The target is a DUF427 domain-containing protein from Pseudomonadota.

Target sequence: MTHTAIWHGKVIAASDRTLEVGGYVYFPRESVQMELLTASARTADDLKCPHGVRFYDLADGGAVSKRAAWSYEAPQPAMKPVDHWIGFWEDVEIK

Starting minibinder sequence: SEEELKELLEKVKKFIEEVAKMLQELLKEDPDAKDLEKELKELIKMYEEIDKNKLDKSEIIFLYQKVAALHPKVAKRKEDAQ

This is the structural model for those sequences.
């Protein structure tokens, strides 16, 4: 599938190899401007996920969107197709 | 095998229960999270339908994926409410 992720008018990911899983679009990690992502602090609720979810904050200059991205980094088989891929939400527009 | 499908469905049930607990905590602090509660109720309905019929791997995996997507929504909303 082909998608573009746009945050505050900036293209932060673009790929023709996206996947839709569970109602969300996931981008291959190599298609994402990872320098804009910083791993969020893990919480007890994050650890309840059996797929090893990791949240990321988006930041560019003075703009910040906390926990605006996530990735399954120890997925069980159901989520293996998007292992270490990046999903976006909040103020990120998926086209 | 049917045993593997039952184990997978049990994992899905346990994850739903964890998300439900998180959502109950969230609703105490953020009543506007009713949209997430509706989403969870739809997934519980889906679980009940799968559990009552002949187990189908594709349906169980689809449900597990939907619960996995709901979890980060609830976790994010809980963090924002604090």
């Amino acid at each position: 599938m082909t998608h573009t992720a746009i945050w505050h008018g900036k293209v932060i990911a673009a790929s023709d190899r996206t996947l839709e899983v569970g109602g969300y679009v996931y981008f291959p990690r190599e298609s994402v401007q990872m320098e804009l992502l910083t791993a969020s602090a893990r919480t007890a609720d994050d650890l309840k996920c059996p797929h090893g979810v990791r949240f990321y904050d988006l930041a560019d200059g003075g703009a910040v969107s906390k926990r605006a991205a996530w990735s399954y980094e120890a997925p069980q088989p159901a989520m293996k197709p998007v292992d270490h891929w990046i999903g976006f939400w909040e103020d990120v527009e998926i086209k | 095998s049917e045993e593997e499908l039952k184990e997978l469905l049990e994992k899905v049930k346990k994850f739903i229960e964890e998300v439900a607990k998180m959502l109950q905590e969230l609703l105490k602090e953020d009543p506007d999270a009713k949209d997430l509660e509706k989403e969870l109720k739809e997934l519980i309905k889906m679980y009940e339908e799968i559990d009552k019929n002949k187990l189908d791997k594709s349906e169980i995996i689809f449900l597990y994926q939907k619960v996995a997507a709901l979890h980060p929504k609830v976790a994010k909303r809980k963090e924002d409410a604090q």

Every structure and binding effect described here was predicted by computation, not measured.

## M22S on helix 1

In silico, the M22S variant's affinity declined relative to the starting design, which served as the first baseline. The binder's Met22 had rested against the target's Asp45 and Lys48, and with serine there the complex could not be modelled with confidence. Methionine is long and flexible enough to lie along the carbon atoms of charged side chains, a reach that serine probably could not match. The edit was dropped.

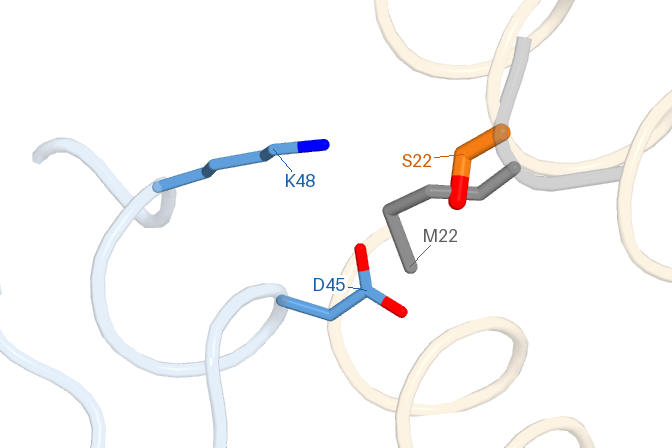
M22S beside the target's Asp45 and Lys48, with the old side chain in gray, the new one in orange and target residues in blue. The close-ups each come from a single predicted structure, whose polar contacts are dashed; the text follows the consensus of the predictions, so the two can differ.

## E18D on helix 1

E18D, when placed in the baseline, shifted predicted binding unfavorably and was set aside. The binder's Glu18 had only grazed the target's Lys48, yet the aspartate variant had no reliable bound structure. So light a contact did not explain the loss. Aspartate keeps the charge but is less suited to helices than glutamate, which may have contributed.

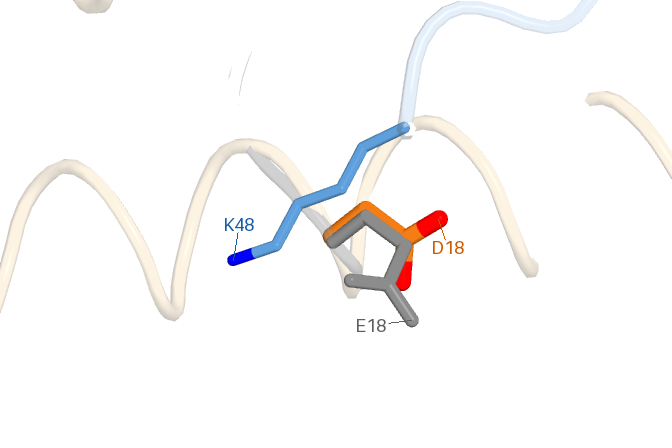
E18D near the target's Lys48, with the variant laid onto the earlier design's pose.

## Y64L on helix 3

Y64L seemed to diminish predicted affinity, so the baseline stood. The binder's Tyr64 had packed against the target's Pro50, His51 and Ala78 and formed a hydrogen bond with its Gln76. With leucine, the placement of the binder became uncertain. Leucine is hydrophobic too, but it lacks the broad, flat ring that probably suited this patch.

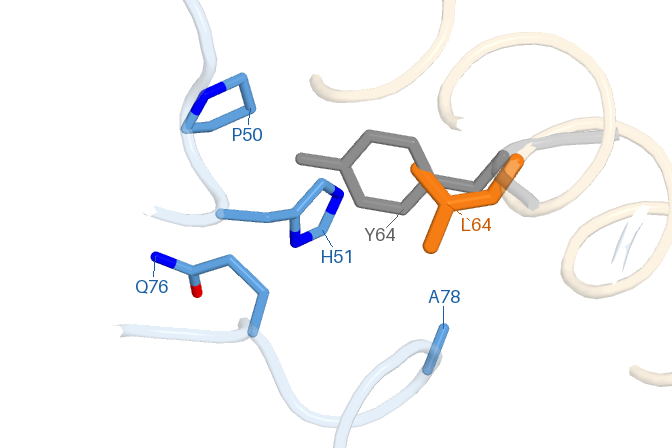
Y64L with the target's Pro50, His51, Gln76 and Ala78.

## K73R on helix 3

Under K73R, the computed affinity moved upward, and this variant became the baseline. The binder's Lys73 had hydrogen-bonded to the target's Tyr24 and lain against both that ring and Trp89. Arginine did the same, so the contacts did not account for the gain. Its flat, charged tip can sit well on aromatic rings, but that was at most a possible advantage in this particular background.

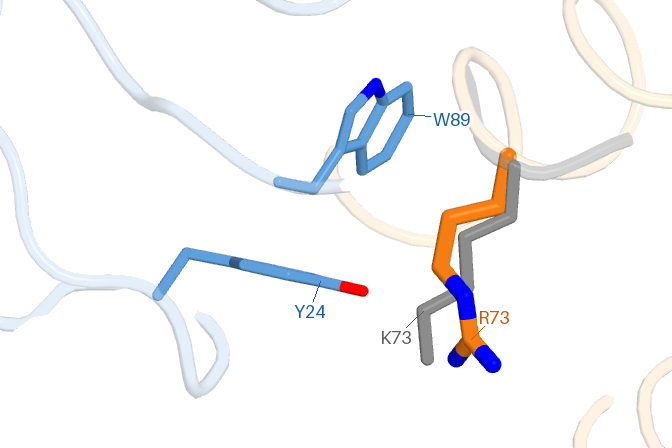
K73R beside the target's Tyr24 and Trp89.

## H71F on helix 3

The predicted binding call for H71F was a large loss, and histidine was kept. The binder's His71 had made a hydrogen bond to the backbone of the target's Asp45 while touching its Asp46 and Cys49. Phenylalanine lay against Lys48 and Cys49 instead, with no hydrogen bond.

Other binder residues shifted too: Phe15 traded the target's Cys49 for His51, Tyr64 lost Pro50, and Gln65 stopped packing on Ala78. Phenylalanine has no ring nitrogen to offer a backbone partner, so the edit probably removed a polar anchor that helped seat the binder.

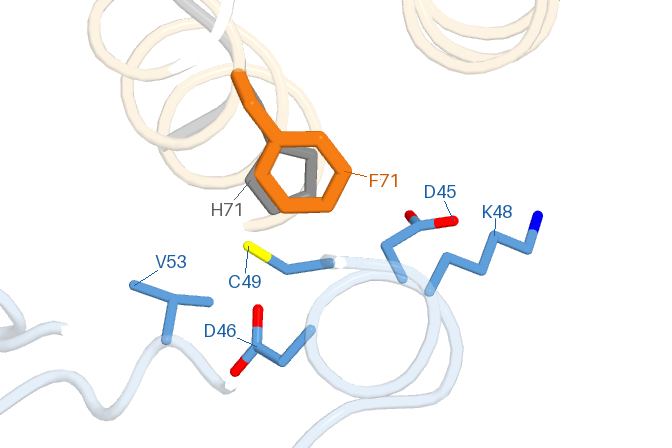
H71F among the target's Asp45, Asp46, Lys48, Cys49 and Val53.

## P72E on helix 3

P72E left predicted affinity greatly diminished versus the baseline and was discarded. The binder's Pro72 had sat against the target's Phe55 and Trp89, whereas the glutamate variant yielded no trustworthy model of the complex. Burying a carboxylate among aromatic rings strips away its water and offers little in return, which was the likely cost here.

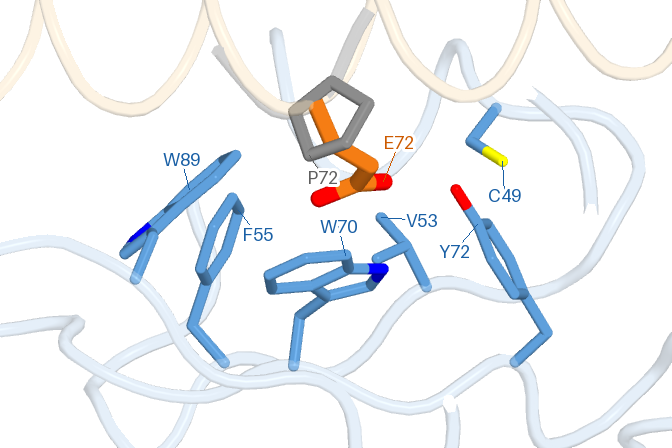
P72E near the target's Phe55, Trp70, Tyr72 and Trp89, with the variant laid onto the earlier design's pose.

## E79W on helix 3

In silico, the E79W variant's affinity improved over the baseline, and the edit was carried forward alongside K73R. The binder's Glu79 had touched the target's Thr43 and Arg67, while tryptophan lay against Lys66 and Arg67 in the same loop region. An indole ring offers a wide surface to long, positively charged side chains, which may have served better than an opposite charge that formed no salt bridge.

There were other changes, which made the cause less certain. The binder's Lys76 picked up the target's Phe55, Phe15 moved from Cys49 to His51, Ile61 lost Ala78, and Tyr64 lost Pro50.

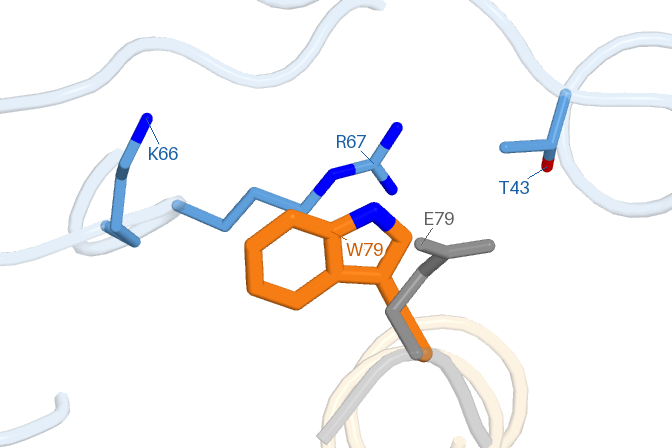
E79W with the target's Thr43, Lys66 and Arg67.

## P72L on helix 3

P72L, when placed in the baseline, shifted predicted binding very favorably, giving a new baseline of K73R+E79W+P72L. The binder's Leu72 kept proline's contacts with the target's Phe55 and Trp89 and also reached Tyr24 and Trp70. Leucine probably filled this aromatic pocket more completely, without the buried charge of glutamate. Removing a proline may also have steadied the helix.

Elsewhere, the binder's Phe15 returned from the target's His51 to Cys49, Ile61 regained Ala78, and Tyr64 regained Pro50. Binder Ala68 and Lys76 gave up target Met79 and Phe55, respectively.

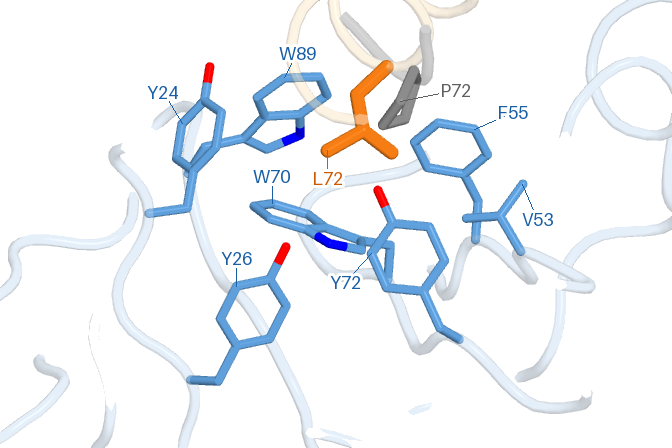
P72L among the target's Tyr24, Phe55, Trp70 and Trp89.

## K66R on helix 3

K66R seemed to leave predicted affinity intact, and the baseline kept its lysine. The binder's Lys66 had leaned on Gly22 in a target loop, but arginine found no lasting partner. That contact apparently contributed little, as might be expected of a flexible side chain brushing a glycine.

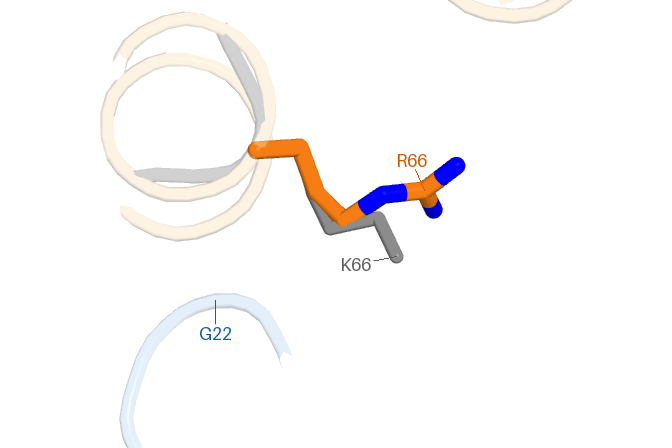
K66R near the target's Gly22.

## R73S on helix 3

Under R73S, the computed affinity hardly moved, and the edit was not adopted. In this baseline the binder's Arg73 packed only on the target's Trp89, no longer forming a hydrogen bond with Tyr24. Serine made just glancing contact with the two rings. Neither length nor charge seemed necessary now, perhaps because the neighboring binder residue Leu72 engaged both rings itself.

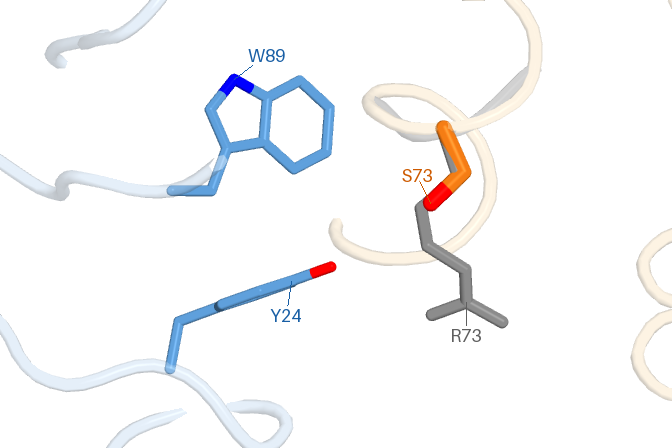
R73S beside the target's Tyr24 and Trp89.

## A69G on helix 3

The predicted binding call for A69G was no appreciable change, so alanine stayed. The binder's Ala69 had set its methyl group against the target's Tyr24. Glycine only skimmed the target's Tyr24 and Tyr72, and binder Lys66 lost touch with target Gly22. The methyl group thus appeared dispensable, although this result said nothing about room for a larger side chain.

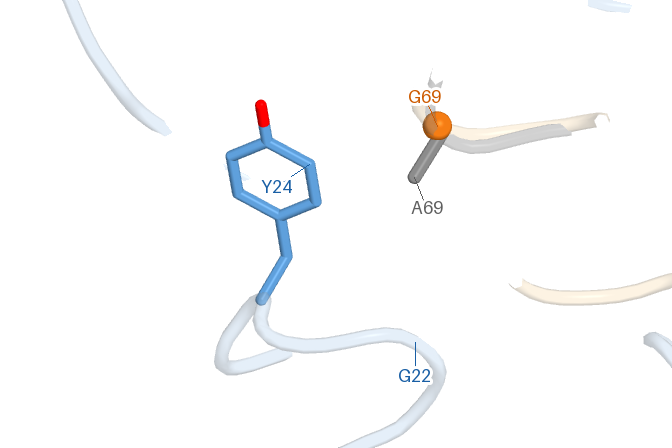
A69G near the target's Gly22 and Tyr24.

## R73K on helix 3

R73K roughly retained the baseline's predicted affinity and was not carried forward. The restored lysine lay against the target's Tyr24, whereas arginine had lain against Trp89. This reversed an edit that had helped before E79W and P72L were present, suggesting that the value of a side chain depended on the rest of the interface.

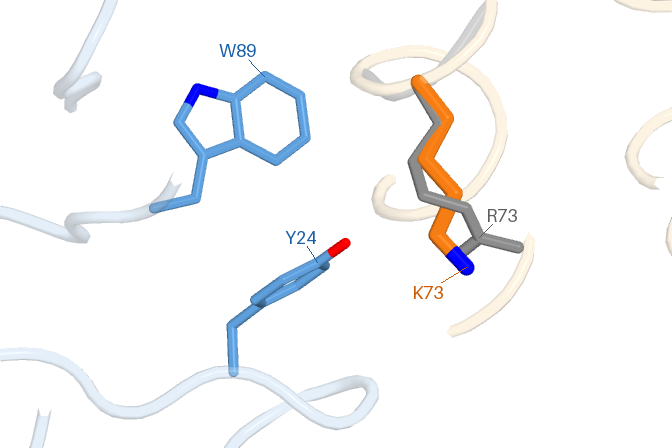
R73K with the target's Tyr24 and Trp89.

## R73M on helix 3

In silico, the R73M variant's affinity was on par with the baseline, which remained unchanged. Methionine preserved arginine's packing on the target's Trp89 without carrying a charge. Together with serine and lysine, it indicated that binder position 73 had become tolerant of quite different chemistries.

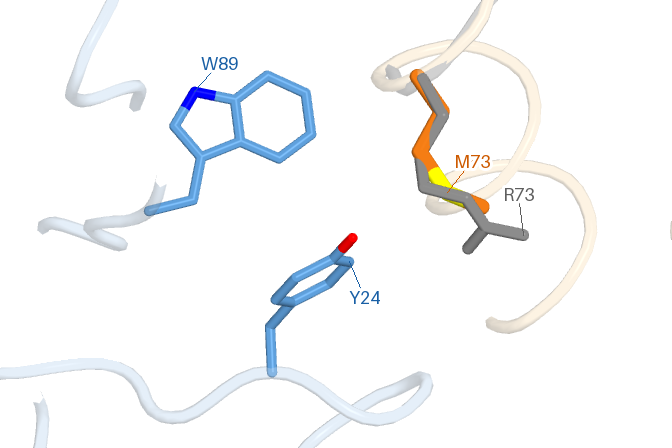
R73M near the target's Tyr24 and Trp89.

## Y64W on helix 3

Y64W, when placed in the baseline, left predicted binding about where it was, and tyrosine was retained. The binder's Tyr64 had covered the target's Pro50, His51 and Ala78. Tryptophan gave up Pro50, kept the others, added a hydrogen bond to His51 and extended to Gln76 and Pro77. Binder Ile61 also reached Pro77. The wider footprint brought no clear benefit, but taken with the earlier leucine result it suggested a preference for an aromatic ring.

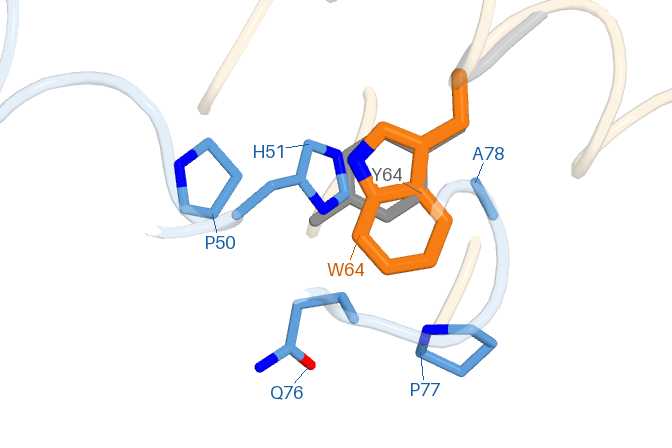
Y64W with the target's Pro50, His51, Gln76, Pro77 and Ala78.

## E25D on helix 1

E25D seemed to leave computed affinity unaffected and was not kept. The binder's Glu25 had been close to the target's Asp45, pairing like charges, while the shorter aspartate had no persistent contact with the target. Pulling the charge back might have been expected to help, but any repulsion was probably weak, perhaps screened by water.

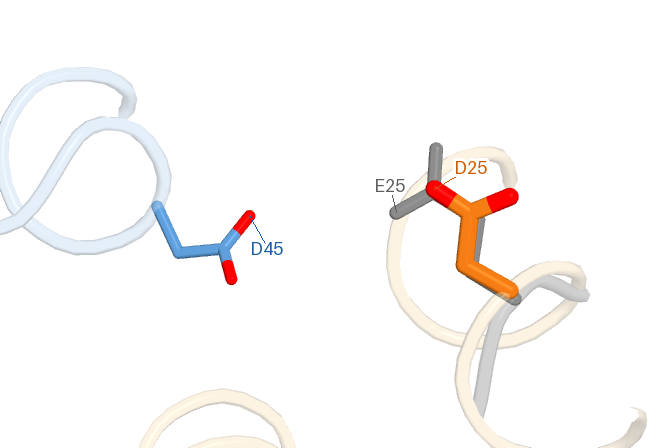
E25D near the target's Asp45.

## E18W on helix 1

Under E18W, the predicted affinity moved sharply downward, and the edit was rejected. The binder's Glu18 now packed on the target's Lys48, and tryptophan spread from there onto Cys49 and Pro50.

Its binder neighbors lost those same partners: Met22 left Lys48, Phe15 moved from Cys49 to His51, and Tyr64 left Pro50, instead touching Gln76 and hydrogen-bonding to His51. The bulky ring probably crowded a surface that was already well occupied. New contacts need not be a gain when they displace existing ones.

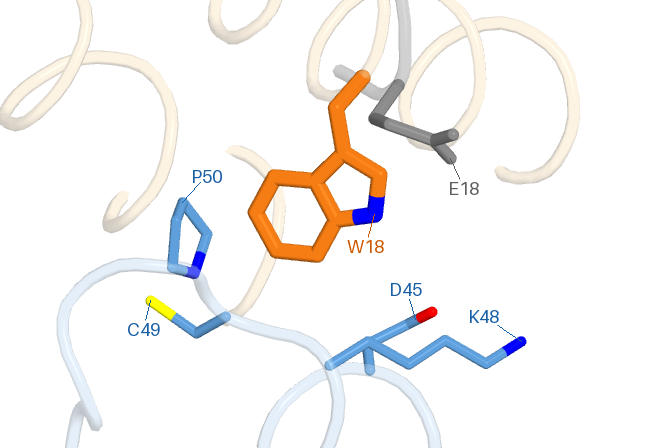
E18W with the target's Asp45, Lys48, Cys49 and Pro50.

## F15Y on helix 1

The predicted binding call for F15Y was essentially no change, and the baseline kept phenylalanine. Both binder rings sat on the target's Cys49 and Pro50. Tyrosine's hydroxyl formed no hydrogen bond with the target, so the shared ring was presumably what made the two interchangeable.

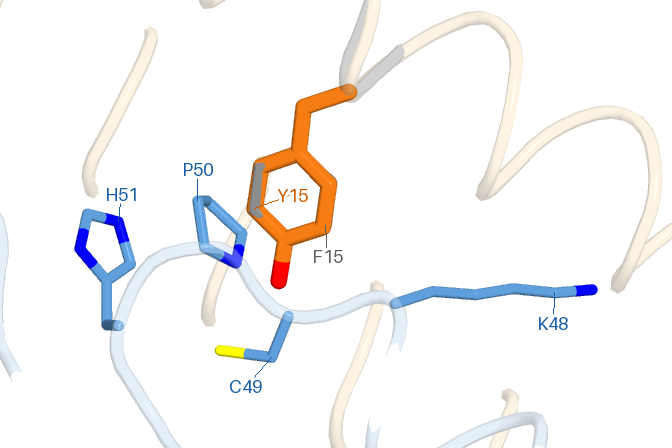
F15Y beside the target's Lys48, Cys49, Pro50 and His51.

## K76Y on helix 3

K76Y held predicted affinity near that of the baseline and was not adopted. The binder's Lys76 had packed on the target's Arg67, Trp89 and Glu90 and hydrogen-bonded to the backbone of its Lys66. Tyrosine kept the packing but bonded to Glu90 instead. Binder Ala75 lost target Phe55, and binder Asp80 no longer sat near the like-charged Glu90. These exchanges may have roughly cancelled.

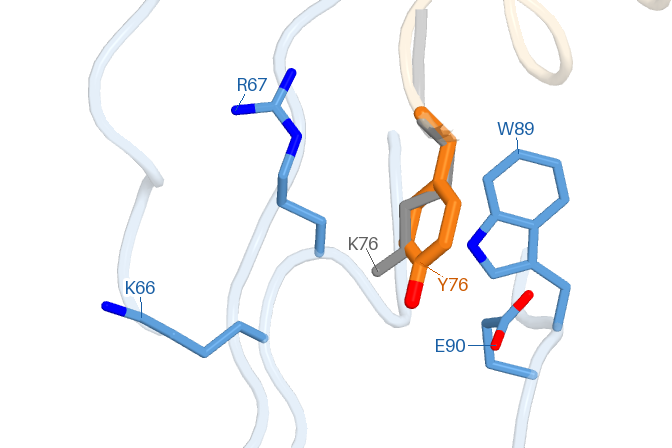
K76Y among the target's Lys66, Arg67, Trp89 and Glu90.

## E18A on helix 1

In silico, the E18A variant's affinity was about level with the baseline, so glutamate remained. Alanine still touched the target's Lys48, although binder Lys76 lost its hydrogen bond to the backbone of target Lys66. The negative charge at position 18 therefore seemed unnecessary. Alanine is compact and favors helices, which may explain why it was tolerated when tryptophan and, in an earlier baseline, aspartate were not.

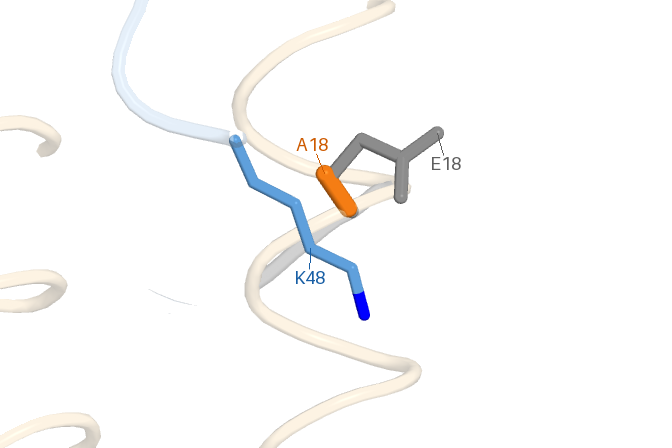
E18A beside the target's Lys48.

## The final design and the target's preferences

The best design was K73R+E79W+P72L, which was predicted to bind far better than the starting design and had a confidently modelled interface.

Final sequence: SEEELKELLEKVKKFIEEVAKMLQELLKEDPDAKDLEKELKELIKMYEEIDKNKLDKSEIIFLYQKVAALHLRVAKRKWDAQ

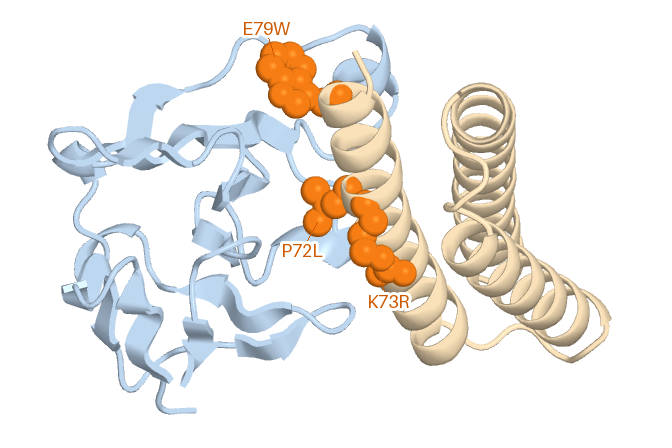
The whole final complex, with the target in pale blue, the binder in pale orange and the side chains that differ from the start as orange spheres.

The predictions favored, above all, a hydrophobic side chain such as leucine at binder position 72, filling the pocket formed by the target's Tyr24, Phe55, Trp70 and Trp89. Farther along helix 3, they favored tryptophan over glutamate at position 79, against the target's Arg67. They also favored keeping binder His71, with its hydrogen bond to the backbone of target Asp45, an aromatic ring at position 64 by target His51 and Ala78, and the long Met22 over target Asp45 and Lys48.

Either phenylalanine or tyrosine served at binder position 15, on the target's Cys49 and Pro50. Positions 25, 66, 69 and 76 accepted the replacements tried, as did position 73 in the later baseline, despite arginine's early advantage. The binder's Gln65 hydrogen bond to the backbone of target Ala78 and its Lys78 salt bridge with target Asp45 persisted from start to finish, but neither position was tested.

On the binder, the predictions argued against a negative charge at position 72, a ring unable to hydrogen-bond at 71, shrinking 22 to serine or 64 to leucine, and either aspartate or bulky tryptophan at 18.